# Fitting a nanobody to a Fusarium sambucinum protein

The surface this nanobody covers is mostly beta strand, with hydrophobic and polar side chains mixed together and loops at the rim. It belongs to a protein from the Fusarium sambucinum species complex, annotated only as "Chromosome 4, complete genome", and the sequence may be a single domain.

Target: MYTAPGILTLTGSNRMTLTFIIDDVHFTLTGNINPAMPPFKANQVILTYNNVHELSSTVSFEGQIGPNNFKLNLENGVTAEGYLDFPISPASRISGSGTWSQN

Starting nanobody: EVQLVESGGGVVQPGGSLRLSCAASGFPSPPRLLYWYRQAAGIERELIASINSRGRPLYVDSVKGRFTISRDNSENTMYLQMNSLRAEDTGLYYCAAMGWDTVEDRPKLYWGQGTLVTVSS

The two are predicted to dock like this:
């Protein structure tokens, strides 16, 4: 089991981007959430994964955003969690899908 | 010039404690995100804890309850209090700071040189 630091940004009403740094490579998950939410950020995120190959392709996820923190569970067992930069009330349960890319 | 300098490593028996320090200098403002990593021989460097500018910590499960990360922004210093140490905690401990790479326009980690912790029976 491995961990990596990252950030999360939700822009517009539903576009979510997570970026993680692993051995100086950026692994980015870009996707959409449902239901829509006001924009938010989390600058203190930890990704937990068992194999770097899990950070590829298109995956679905579900999770909870708010009030002070968030957690996402990807269908392949990868998780991302951290603190929101600003609280969101009420908390919202969300789902969605996204695609990994590397740079 | 940006620098991160770790200190406080040493040899300790299982069940013992150590306190590591990371002094940051040369940053235009205190780093918002600071991290502790560790690296055992033959293994990739792993993130173990983070702390934000307001002092809010996050820990990985393997150290939760045993290690405490903290920071003193007035001294630009981060600490790691390690209690109940085990042989598997042996390794080189690095501090890191999240900055921004203006050329690549993306986040970047800045690293210290590490301090060695040996837990031996």
């Amino acid at each position: 089991m491995y961990t990596a630091p990252g950030i999360l940004t939700l822009t517009g009403s539903n576009r979510m981007t997570l970026t993680f740094i692993i051995d100086d490579v950026h692994f980015t998950l870009t996707g959409n959430i449902n239901p829509a939410m006001p924009p938010f950020k989390a600058n203190q995120v930890i990704l937990t994964y068992n194999n770097v190959h899990e950070l590829s392709s298109t995956v679905s996820f579900e999770g909870q955003i708010g009030p002070n923190n968030f957690k996402l569970n990807l269908e392949n067992g990868v998780t991302a969690e951290g603190y929101l930069d600003f609280p969101i009330s009420p908390a919202s349960r969300i789902s969605g899908s996204g695609t990994w890319s590397q740079n | 010039e940006v620098q991160l300098v770790e200190s406080g490593g040493g040899v300790v028996q299982p069940g013992g404690s150590l306190r590591l320090s990371c002094a940051a200098s040369g940053f235009p403002s205190p780093p918002r995100l600071l991290y502790w990593y560790r690296q055992a021989a033959g293994i990739e460097r792993e993130l173990i804890a983070s702390i934000n500018s307001r002092g809010r910590p996050l820990y990985v499960d393997s150290v939760k309850g045993r290690f405490t990360i903290s920071r003193d922004n007035s001294e630009n210093t981060m600490y790691l209090q390690m209690n109940s140490l085990r042989a598997e905690d042996t390794g080189l401990y690095y501090c890191a700071a999240m900055g921004w790479d203006t050329v690549e326009d993306r986040p970047k980690l800045y690293w210290g040189q590490g301090t060695l912790v040996t837990v031996s029976s």

All structures and effects on binding here are computed predictions, not measurements. Numbering is sequential along each chain, not by an antibody scheme. Each variant is built on and compared with the template, meaning the best design so far.

## CDR2 and the surface around target Gln44

Within the binder, N52Q+R106K decreases predicted affinity, so the starting design stays the template. Gln52 still hydrogen bonds to target Gln44, and Lys106 rests against target His26 as arginine did. The contacts don't explain the loss.

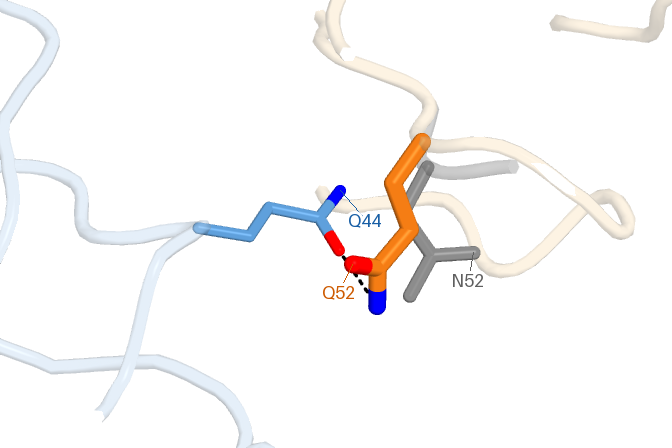
N52Q beside target Gln44, with the old side chain gray, the new one orange and the target blue. In every panel, a dashed line is a polar contact in that particular model; the description keeps to bonds found in a majority of the models.

For the S50Y+N52G variant, the interface is predicted to bind far worse. In the template, Ser50 and Asn52 both hydrogen bond to target Gln44, while the variant cannot be placed reliably. Tyrosine may be too bulky for the serine's space, though neither change is tested alone.

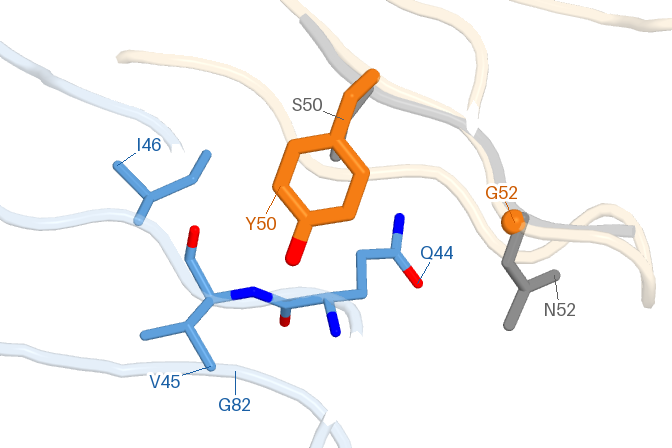
S50Y+N52G laid onto the template's pose, near target Gln44, Val45, Ile46 and Gly82.

Assuming the binder acquires L33Q+R56S, the complex is expected to be more stable, and this becomes the template. Both positions keep their partners: 33 lies against target Asn43 and Gln44, while 56 touches Tyr83 and bonds through its backbone to Gln44. The gain may come from nearby, where binder Arg32 now forms a salt bridge with target Asp85, and binder Arg54 touches Asp85 and bonds to the Leu84 backbone.

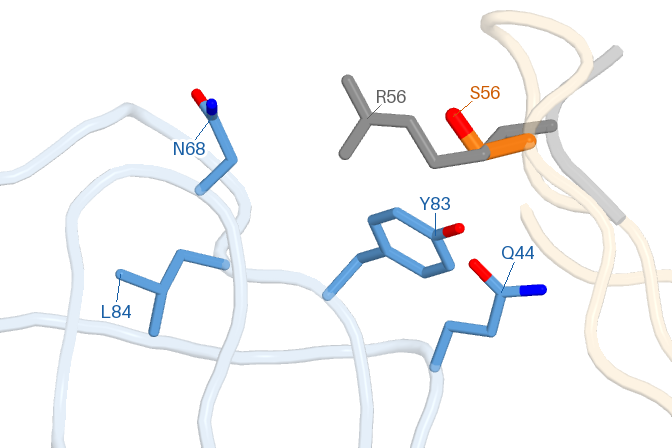
R56S among target Gln44, Asn68, Tyr83 and Leu84.

When R32K+R54L is introduced into the template, predicted binding declines sharply, with no dependable binding mode. Both arginines engaged the target around Asp85. Lysine keeps the charge but alters the geometry, and leucine's side chain cannot hydrogen bond, so either could be responsible.

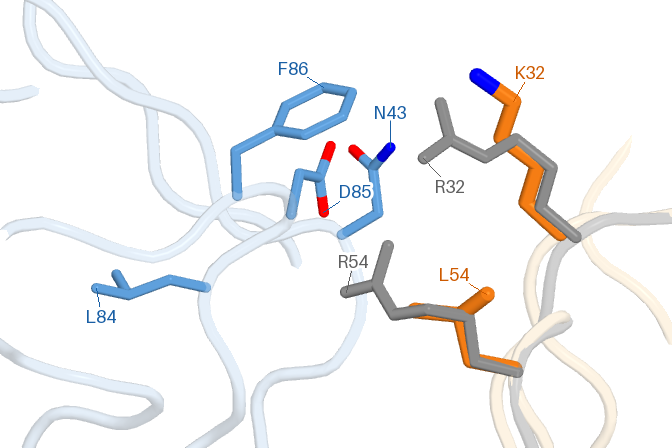
R32K+R54L overlaid on the template's pose, by target Asn43, Leu84, Asp85 and Phe86.

The S56H+W100Y variant looks, as modelled, like neither a better nor a worse binder, and is not kept. His56 retains serine's contacts with target Gln44 and Tyr83, while Tyr100 gives up tryptophan's packing against target Ile7. Binder Arg32 also loses its salt bridge, which suggests that it is dispensable.

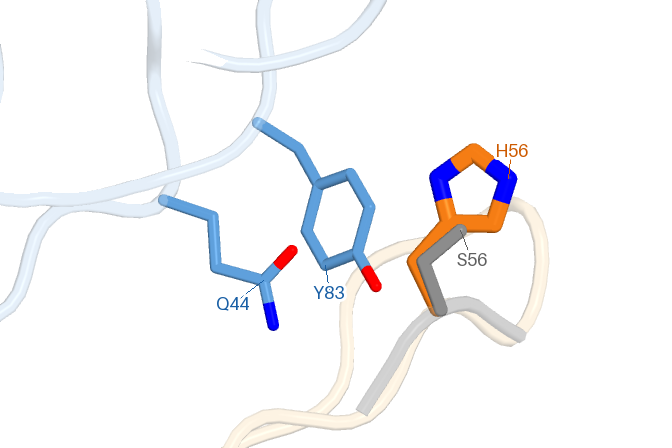
S56H next to target Gln44 and Tyr83.

The binder is altered by S50G+R106K. Its predicted grip is thereby greatly loosened, and its placement becomes uncertain. Glycine removes the hydroxyl that bonded to target Gln44, and lysine replaces an arginine that touched target His26 and bonded to Asn103. Either change could matter.

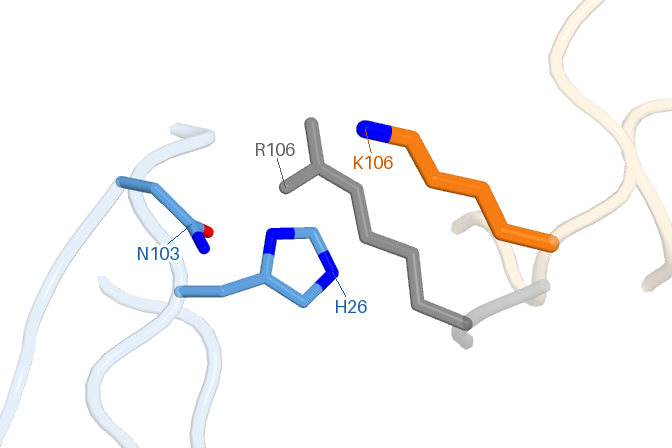
R106K superimposed on the template's pose, with target His26 and Asn103.

## CDR1, CDR2 and the edge at target Tyr83

Within the binder, R32F+S56W greatly increases predicted affinity, giving a new template. Phe32 loses the salt bridge to target Asp85 and finds no consistent partner. Trp56 keeps the backbone bond to target Gln44 and the contact with Tyr83, and binder Leu47 gains packing against target Thr3. The broad indole plausibly covers Tyr83 better than serine can, but the two changes share the credit.

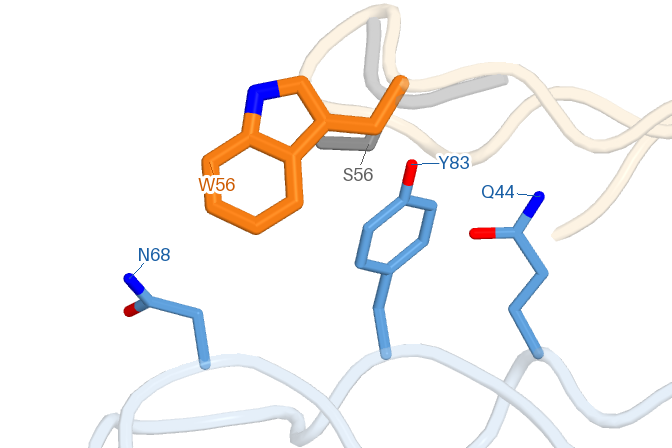
S56W with target Gln44, Asn68 and Tyr83.

For the N52G+P57A variant, the modelled interface binds worse. Gly52 trades asparagine's side-chain contacts with target Gln44 for a backbone hydrogen bond, while Ala57 loses the backbone bond that proline made to target Tyr83. Proline's rigidity may hold this stretch in position.

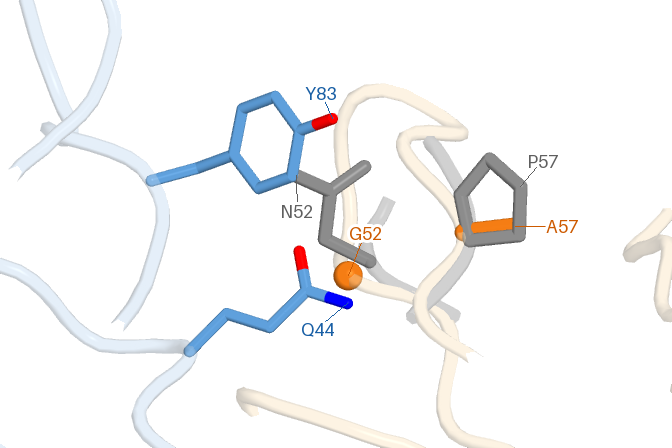
N52G+P57A beside target Gln44 and Tyr83.

If the binder acquires W56R+R106V, the complex is expected to be much less stable. Arg56 still reaches target Gln44 and Tyr83, but binder Pro57 loses its bond to Tyr83. The short Val106 only grazes target His26 and no longer bonds to Asn103, so both loops may contribute to the loss.

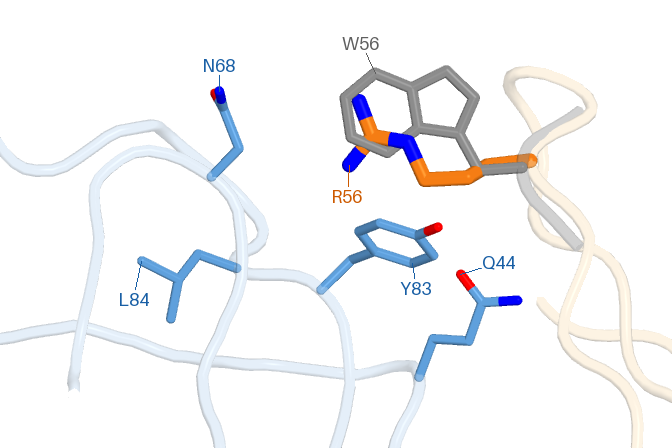
W56R among target Gln44, Asn68, Tyr83 and Leu84.

When Y35V+N52G is introduced, predicted binding improves, and both changes carry forward. Val35 largely gives up tyrosine's contact with target Pro5, and Gly52 bonds to target Gln44 through its backbone. Binder Phe32 now lies against target Ile7 and Asn43, and binder Gln33 bonds to the target's Gly6 backbone. Smaller side chains may let CDR1 settle closer. Since N52G also appears in two losing variants, its companion change seems to matter.

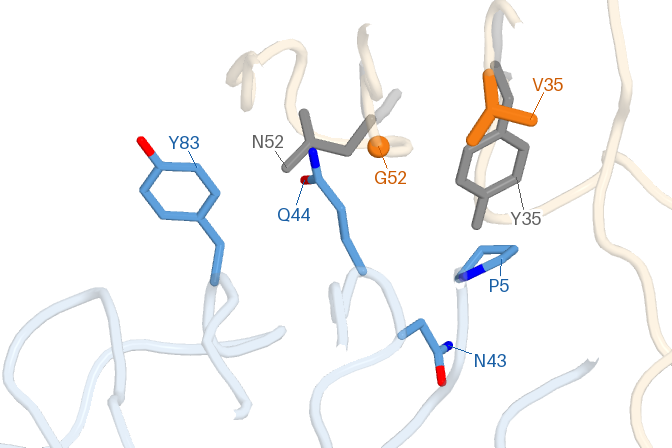
Y35V+N52G with target Pro5, Asn43, Gln44 and Tyr83.

## CDR3 and its neighbouring loops

The P107S+L109I variant looks like a far worse binder in the prediction, and the nanobody shifts on the target. Pro107 covered target Ile7 and Thr19 and bonded through its backbone to His26, whereas Ser107 sits at target Met1 through Thr3. Position 109 moves from target Pro5 and Ile21 to Ile46. Losing proline's constraint or adding a beta branch could reshape CDR3.

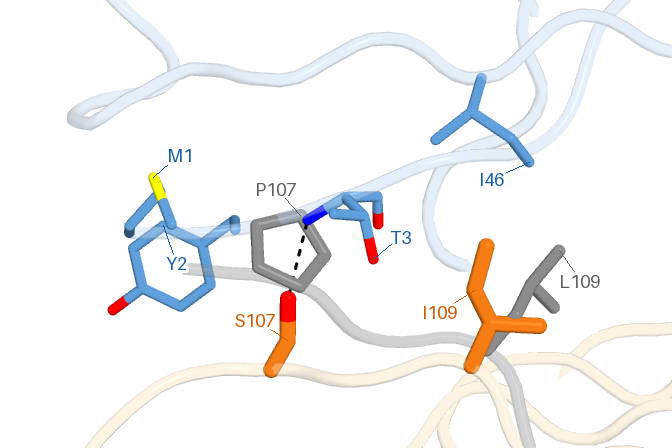
P107S+L109I near target Met1, Tyr2, Thr3 and Ile46, with the template laid onto the new pose.

The binder is altered by Q33L+G52N. Its computed grip stays about as it was, and the template is unchanged. Leu33 still touches target Gln44 but drops glutamine's bonds to the Gly6 and Asn43 backbones. Asn52 restores a side-chain bond to Gln44, which may offset that loss.

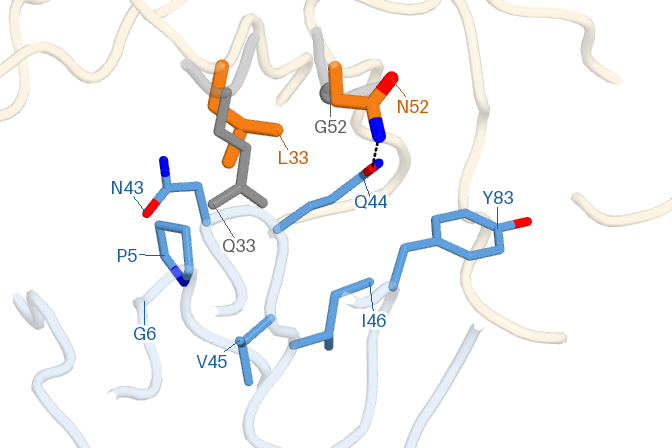
Q33L+G52N around target Gly6, Asn43 and Gln44.

Within the binder, Q33M+W56R greatly decreases predicted affinity. Met33 lies against target Pro5 and Gln44 without glutamine's hydrogen bonds. Arg56 gains a bond to the target's Leu84 backbone but loses tryptophan's contact with Asn68. Both variants that restore Arg56 fare much worse, which points to the tryptophan without isolating it.

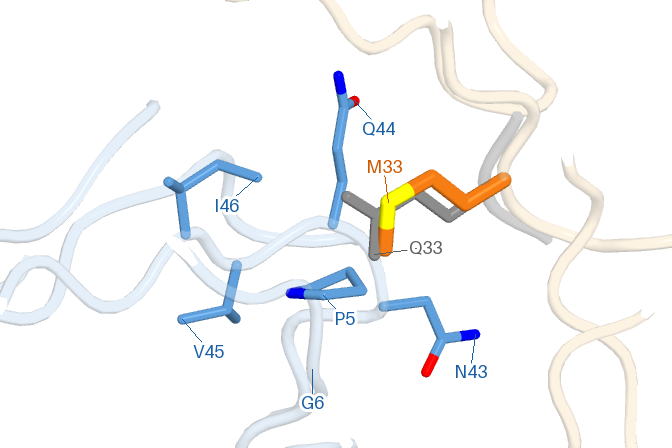
Q33M near target Pro5, Gly6, Asn43 and Gln44.

For the R54K+R106P variant, the interface is computed to bind worse. Lys54 touches target Asp85 and bonds to its backbone, where arginine only brushed the loop. Pro106 keeps contact with target His26 but loses the bond to Asn103, which may outweigh that gain.

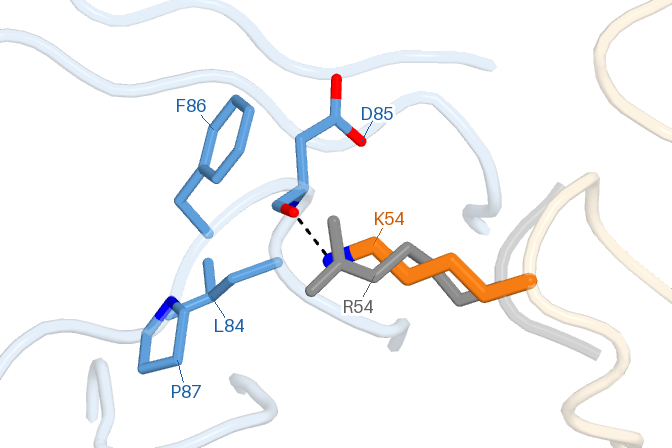
R54K by target Leu84, Asp85, Phe86 and Pro87.

Assuming the binder acquires K108R+L109Y, the complex is predicted to be far less stable. Position 108 still only skims target Ile21, and Tyr109 meets target Pro5 and Ile21 as leucine did. However, binder Trp56 loses target Asn68 and binder Pro107 loses target Thr19, so the larger ring may disturb how the nanobody seats.

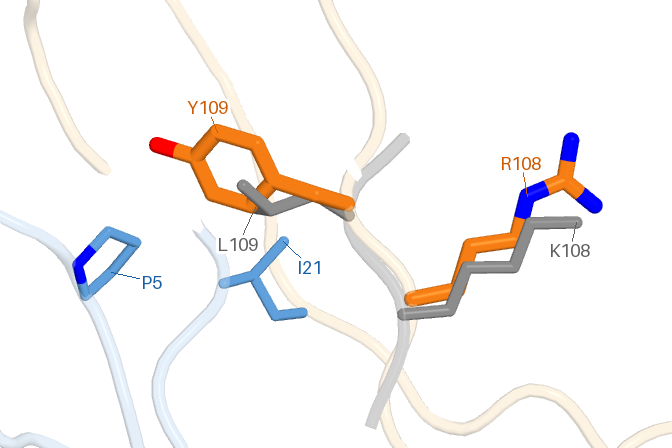
K108R+L109Y beside target Pro5 and Ile21.

When R54Q+L109G is introduced into the template, predicted binding declines steeply. Gln54 gains bonds to the backbone of target Leu84 and Asp85, but Gly109 loses target Pro5 and scarcely reaches Ile21. Uncovering that hydrophobic patch is the likelier cause.

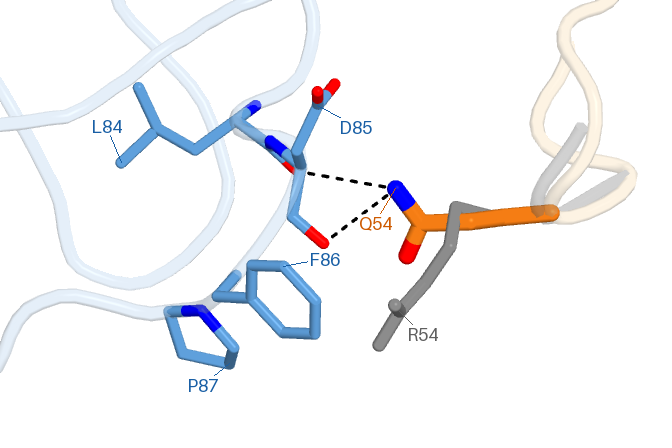
R54Q alongside target Leu84, Asp85, Phe86 and Pro87.

## The interface as a whole

The best design carries R32F+L33Q+Y35V+N52G+R56W. It is predicted to bind far better than the starting nanobody, with a confidently modelled interface.

Best design: EVQLVESGGGVVQPGGSLRLSCAASGFPSPPFQLVWYRQAAGIERELIASIGSRGWPLYVDSVKGRFTISRDNSENTMYLQMNSLRAEDTGLYYCAAMGWDTVEDRPKLYWGQGTLVTVSS

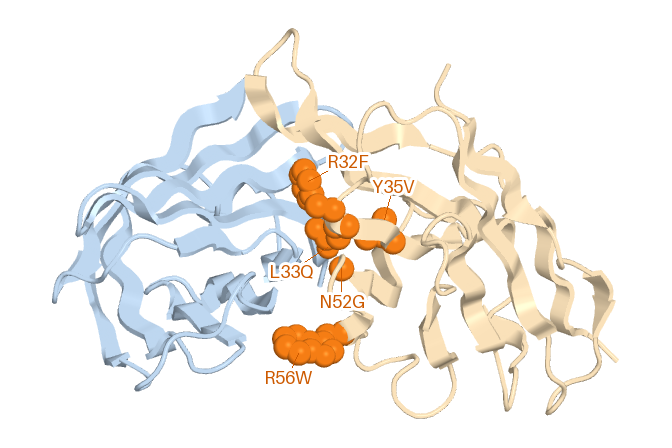
The whole complex, with the target pale blue, the binder pale orange and side chains that differ from the start as orange spheres.

Because the changes come in pairs, preferences at single positions are inferences. Around target Gln44, Ile46 and Tyr83, the predictions favor a binder with a small hydrogen-bonding Ser50, a large aromatic Trp56 and a rigid Pro57, supported by hydrophobic Leu47 and Leu58, which are never varied. In CDR1 they favor Phe32 against target Ile7 and Asn43, together with a compact Val35. Binder positions 33 and 52 do about equally well as glutamine with glycine or leucine with asparagine.

In CDR3, the predictions favor a long Arg106 reaching target His26 and Asn103, Pro107 over target Ile7 and Thr19, and a medium aliphatic Leu109 on target Pro5 and Ile21. They argue against tyrosine or glycine at binder positions 50 and 109, arginine at 56, and replacing Pro57, Arg106 or Pro107. Extra hydrogen bonds at the rim near target Asp85 do not appear to make up for losing these contacts.